The starting design is a nanobody (VHH) directed at a PadR N-terminal domain-containing transcription regulator from Actinomycetota.

Target sequence: MRKTHSLVQVAAALMEQPTARQWGYDLSQRAGVRSGVLYPTLARMLDEGWLTDGWEDSAAVRGKKRPPRRYYELTEKGCAELGAVLEAARRDARFTGMIGRFA

Starting nanobody: QLQLVESGGGLVQAGGSLRLSCTASGRPLVMGWFRQGPGKEREFVARIIMLVGLLYYADSVKGRFTISRDNAKNTLYLQMNSLKSEDTAVYYCAAQSFDKERGRWIDESWGKGTRVTVSS

Computed backbone of the complex, before any changes:
């Protein structure tokens, strides 16, 4: 997958909580990318096997007046690959300030 | 299955420093520190993604605490500087691993905790 500003932003957001189920709206806010950029990026990560997706359990939305939400979850491959994306990006001036610290 | 053993807690004066250690029995992919102060819920302190060295800190400890690792010893460290009374808590080491045979994340493992008391 090609490194881009939005890929690095989405990767940084996902890697903040690498074992958690992640929601699209939350990812959009934390990554700072609009939905028109976010969802194609997530789709490519799904295609690469870096993410899996699913839907909120119907029990979790019982009595609420909204549909179940789609979640995304990193695979072990995704955790390793996005970690490599972020490590490479920290050395590129275009991405200064976007990523966390490395040891 | 995954065993975590913390050490290094104790009594320290405000403004002082303390170094915590956590040794894991396996090869976790993610490790971190959490703490629980008196009458409070457990809160995140710091996390490291072990293979790539990516670090995350709670805002309350940024600039004062440093997480680091020794992969050869499978050990995580938390260097705590400029300690404040608000840092008084039981500090817990936590880890997550990926079960390759089952293709899923193993539940988060926790140590028993080590007490840190900061006196003024």

All structures and effects here come from computation, not experiment. Numbering runs sequentially along each chain, not by an antibody scheme, and residues belong to the binder unless marked as the target's.

At the start, R47, I49 and Y56 gather around target M15, E16 and P18. Q96 and W105 meet target T19, while L29 and F98 rest against target E76. G53, L54 and L55 lie along the target's C-terminal tail. Each trial modifies the baseline, the best design so far.

Problem: How would you describe the impact of Y56V with K100R on binding?

Solution: Positive, the prediction says. V56 still touches target E16 but loses tyrosine's hydrogen bond to the target M15 backbone. R100 forms a salt bridge with target E76, which lysine only grazes, and that direct polar contact may outweigh the loss. Both replacements enter the baseline.

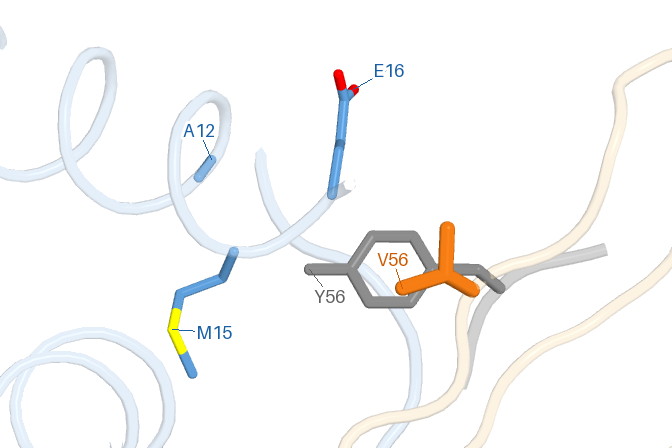
Y56V beside target M15 and E16, with the old side chain gray, the new one orange and target residues blue. Only one of the repeated predictions is pictured each time, with dashes for its possible hydrogen bonds; the text follows the consensus of the predictions, so the two can differ.

Problem: Would L55T with V56Y hurt how this binder sticks to the target?

Solution: No, it is predicted to help. T55 gives up leucine's backbone hydrogen bond to target R101, but the larger Y56 reaches target R101 and F102 as well as E16. R47 also gains a hydrogen bond to the target M15 backbone. Both replacements carry forward and share the credit.

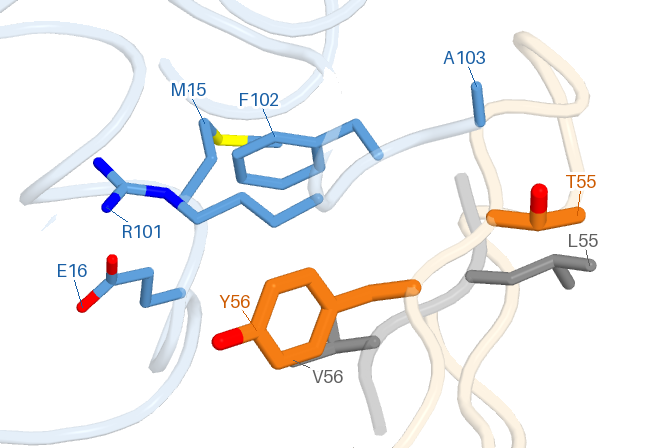
L55T and V56Y near target E16, R101 and F102.

Problem: Does I49L with G53K give better predicted affinity than the baseline has?

Solution: No, poorer predicted affinity. L49 keeps target M15 and P18 but loses target C79, perhaps because leucine branches differently from isoleucine. K53, like glycine, hardly meets target E87, so its charge earns no salt bridge. The baseline stands.

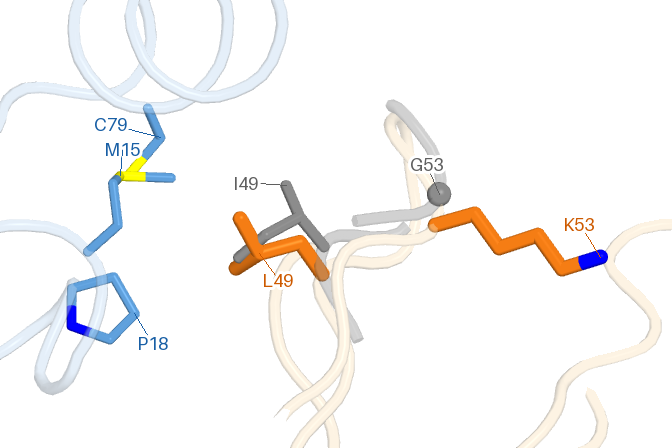
I49L and G53K, with target M15, P18 and C79.

Problem: Describe the binding consequence of L29Y with W105Y in a phrase.

Solution: A steep predicted decline. In the baseline, L29 touches target E76, while W105 spans target T19, E73 and C79 and hydrogen-bonds to the target L74 backbone. Tyrosine may not reproduce that indole fit, but the variant has no reliable placement to inspect. Neither replacement is kept.

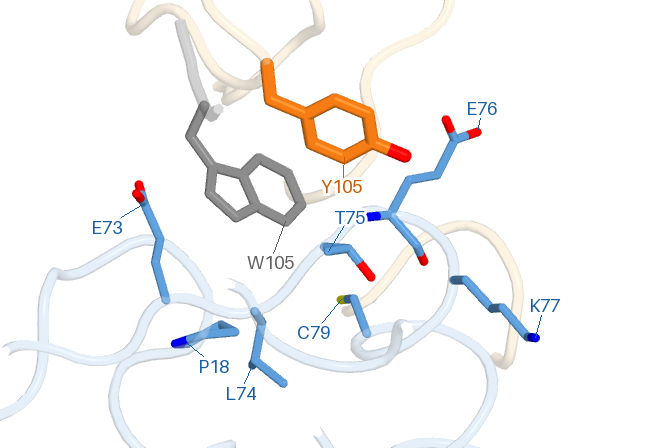
W105Y laid onto the baseline pose, near target E73, L74 and C79.

Problem: Is Y56Q with Q96L expected to give a stronger binder, a weaker binder or no change?

Solution: A much weaker binder is expected. Leucine cannot make the side-chain hydrogen bond from Q96 to target T19, and glutamine lacks the ring that Y56 sets against target E16, R101 and F102. Either loss could matter, and the variant's position is uncertain. The baseline stays.

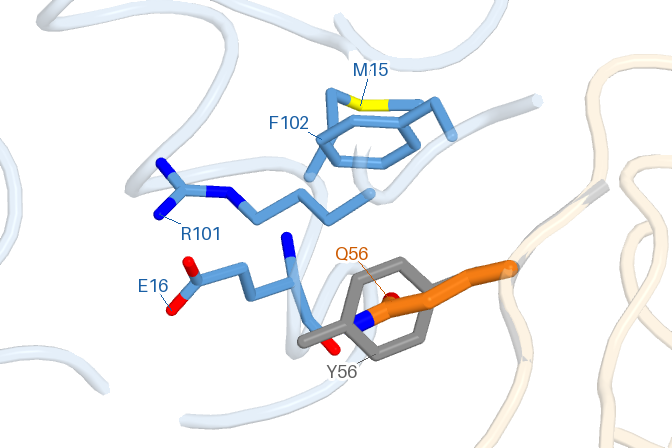
Y56Q laid onto the baseline pose, near target E16, R101 and F102.

Problem: What impact do L29V and R104S have on binding?

Solution: A positive one, as modelled. V29 preserves leucine's contact with target E76. R104 sits near the likewise positive target R21, whereas S104 makes no lasting contact. Relief of repulsion is a plausible reason, though it is not tested alone. Both replacements join the baseline.

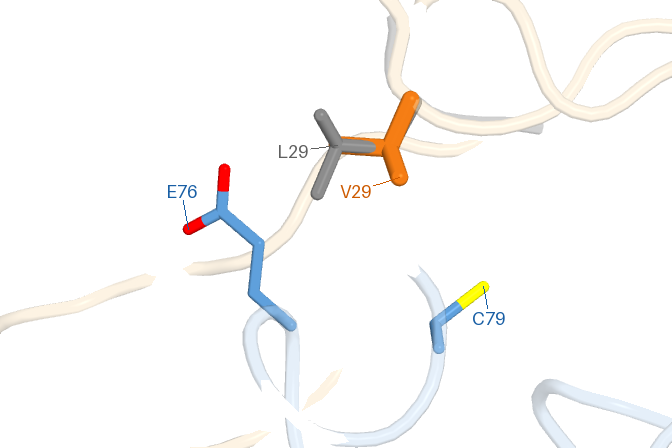
L29V beside target E76 and C79.

Problem: Would R47L with F98L hurt the binder's hold on the target?

Solution: Yes, it is predicted to hurt badly. Leucine cannot supply the hydrogen bonds from R47 to the backbone of target M15 and E16, and L98 offers less surface than the phenyl ring lying against target T75 and E76. No dependable complex emerges to show which matters more. Both are dropped.

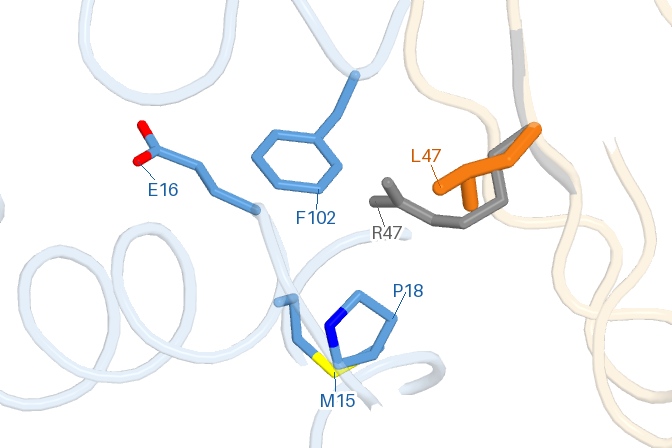
R47L overlaid on the baseline pose, near target M15, E16 and P18.

Problem: Does R47Y with R100K improve on the baseline's predicted affinity?

Solution: No, predicted affinity is far poorer. Y47 retains the hydrogen bond to target M15 and the contact with target P18, but loses the bond to target E16. K100 gives up the salt bridge with target E76, and K62 loses its hydrogen bond to the target G100 backbone. These polar losses may add up. The baseline is unchanged.

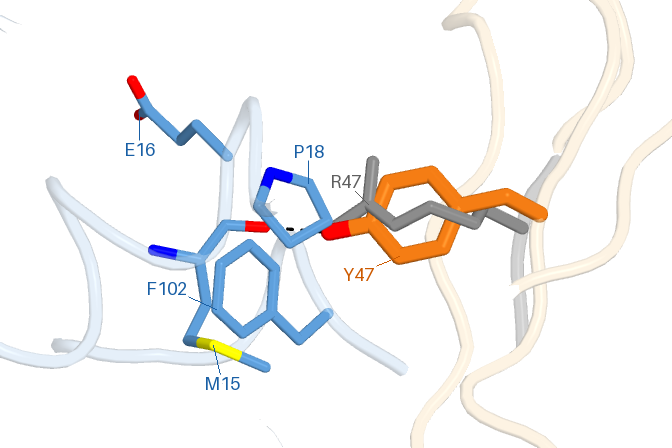
R47Y beside target M15, E16 and P18.

Problem: In a phrase, what do I49P and L54N do to binding?

Solution: A large computed decline. In the baseline, I49 covers target M15 and C79, and L54 lies against target L86, E87 and F102. Proline constrains the backbone and asparagine is polar, so both may suit this largely nonpolar surface poorly. The variant cannot be placed with confidence and is set aside.

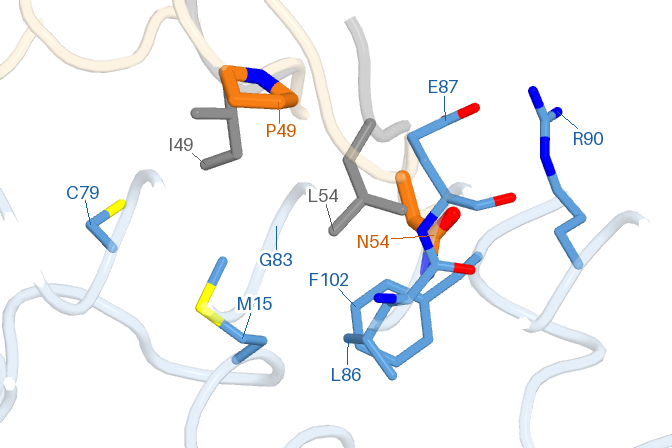
I49P and L54N overlaid on the baseline pose, near target M15, C79, L86 and F102.

Problem: Sort V30F with W105Y into one of three bins: stronger binder, weaker binder or no change.

Solution: A far weaker binder, by prediction. V30 only brushes target T19 and C79, yet there may be no room for phenylalanine. Tyrosine again replaces the indole bonded to the target L74 backbone. Both variants carrying W105Y lack a settled pose, which casts suspicion on it without isolating it. Neither replacement stays.

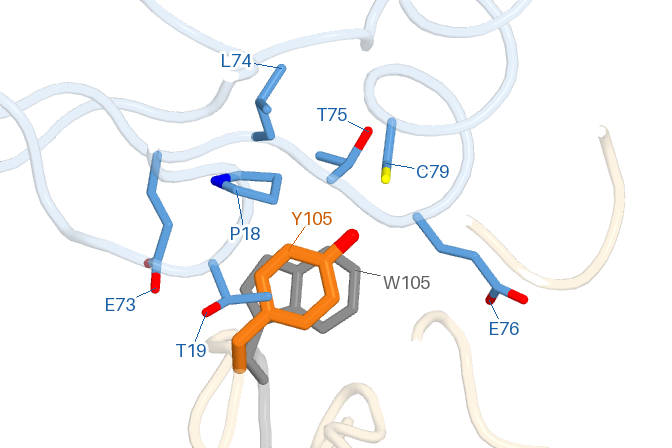
W105Y overlaid on the baseline pose, near target T19, E73, L74 and C79.

Problem: How would you describe the impact of R47H with L54Y on binding?

Solution: Positive, according to the computation. H47 keeps the hydrogen bond to the target M15 backbone and nestles against target E16 and P18. Y54 leaves target F102 but adds target M15, G83 and R90, while T55 gains a backbone hydrogen bond to target R90. Broader coverage of the target helix may more than repay the tail contacts lost by positions 54 and 56. Both replacements carry forward.

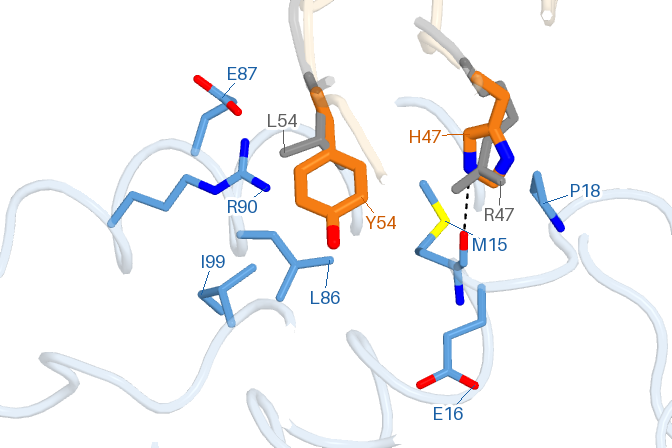
R47H and L54Y among target M15, E16, P18, L86, E87 and R90.

Problem: Would T55P with W105L hurt how the binder sticks?

Solution: Yes, severe harm is predicted. T55 bonds to target R90 through both backbone and side chain, and proline has no hydroxyl to offer. Leucine lacks both the breadth of W105 and its donor for the target L74 backbone. With no trustworthy pose, these remain possible reasons only. The baseline holds.

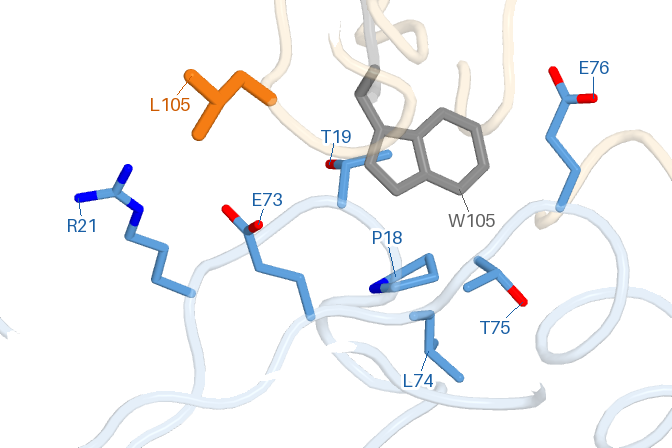
W105L near target T19, E73, L74 and E76.

Problem: Does I49G with F98N give better predicted affinity than the baseline has?

Solution: No, much poorer predicted affinity. Glycine removes the side chain touching target M15, P18 and C79, and asparagine replaces the ring against target T75 and E76. Lost packing is a likely cause, although the variant's own contacts are unresolved. Neither replacement is adopted.

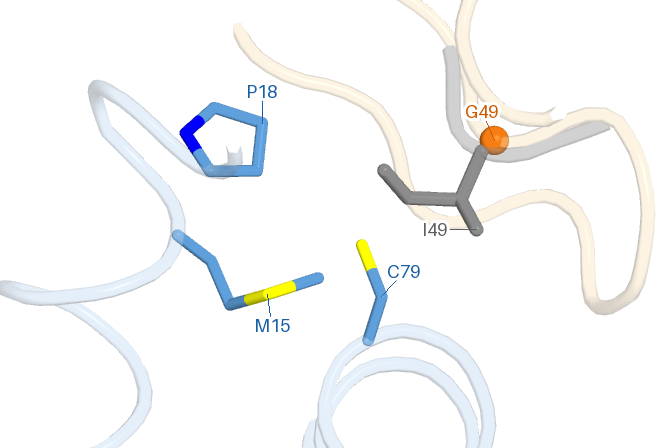
I49G laid onto the baseline pose, near target M15, P18 and C79.

Problem: Briefly describe the binding consequence of G53S with Y54L.

Solution: A sharp predicted decline. S53, like glycine, only skims target E87. L54 reaches just target L86 and F102, and T55 trades its backbone bond to target R90 for one with target A103. The shift from helix back to tail suggests that tyrosine matters, though serine may also disturb the loop. The baseline remains.

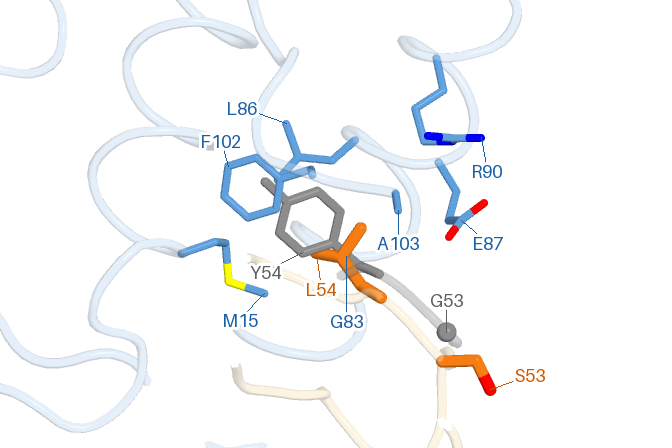
G53S and Y54L near target L86, E87, R90 and F102.

Problem: Which bin fits H47T with I49Y: stronger binder, weaker binder or no change?

Solution: A much weaker binder is predicted. Threonine may be too short to reach the target M15 backbone as H47 does, and tyrosine may crowd the space I49 fills among target M15, P18 and C79. The modelled arrangement is too uncertain to confirm either idea. Both are discarded.

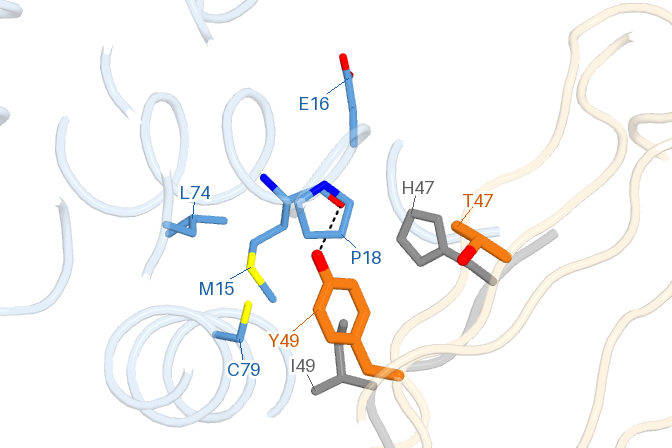
H47T and I49Y near target M15, E16, P18 and C79.

Problem: What is the impact of I49L with W105L on binding?

Solution: Strongly negative, as computed. I49 and W105 both touch target C79 in the baseline, and with leucines there the binder finds no clear seat. Hydrophobicity alone seems insufficient, so shape and the indole's hydrogen bond probably count. The baseline is retained.

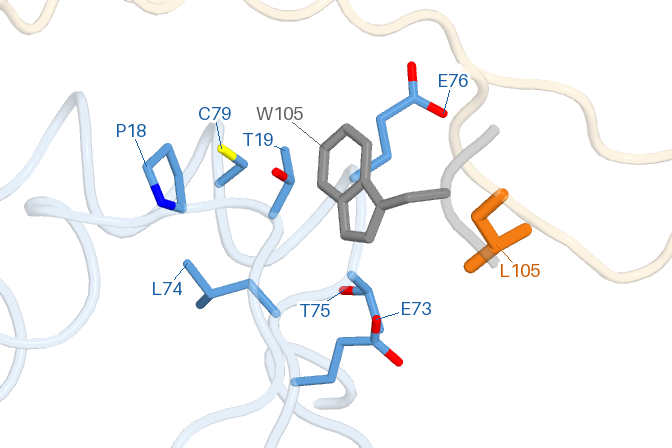
W105L laid onto the baseline pose, near target T19, L74 and C79.

Problem: Would V52P with R100Q hurt how this binder sticks to the target?

Solution: No, the prediction shows no real effect. P52 keeps valine's contacts with target A80 and G83 and adds target A84. Q100 exchanges the salt bridge with target E76 for a hydrogen bond. Each replacement may be tolerated, or their effects may cancel. Neither is carried forward.

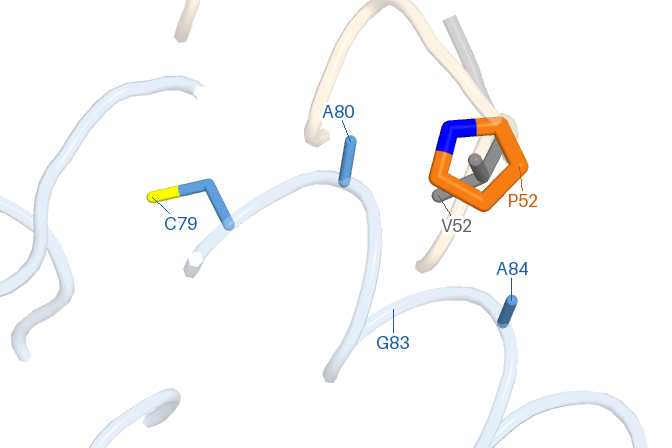
V52P beside target A80, G83 and A84.

The best design overall comes from trial 11 and carries L29V, R47H, L54Y, L55T, K100R and R104S. It is predicted to bind far better than the start, with a confidently modelled interface.

Final nanobody: QLQLVESGGGLVQAGGSLRLSCTASGRPVVMGWFRQGPGKEREFVAHIIMLVGYTYYADSVKGRFTISRDNAKNTLYLQMNSLKSEDTAVYYCAAQSFDRERGSWIDESWGKGTRVTVSS

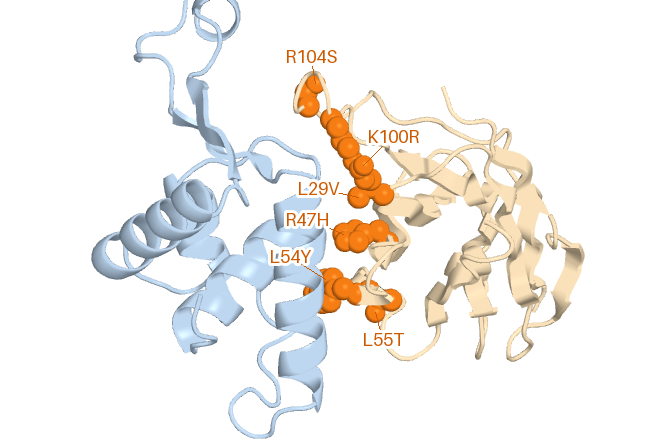
The final complex, with the target pale blue, the binder pale orange and side chains that differ from the start as orange spheres.

For this target, the predictions favor an interface carried by isoleucine at 49 against target M15, P18 and C79, tryptophan at 105 bonded to the target L74 backbone, phenylalanine at 98 over target T75 and E76, and tyrosine at 54 along the target helix from G83 to R90. Compact nonpolar side chains suit positions 29, 30 and 52.

Around these, they favor well-placed polar partners: H47 for the target M15 backbone, T55 for target R90, Q96 for target T19, and arginine, or perhaps glutamine, at 100 for target E76. They argue against smaller side chains at 54, 98 and 105, reshaping position 49, leucine at 47 or 96, and a positive charge near target R21. Because every trial pairs its replacements, each single-position preference remains an inference.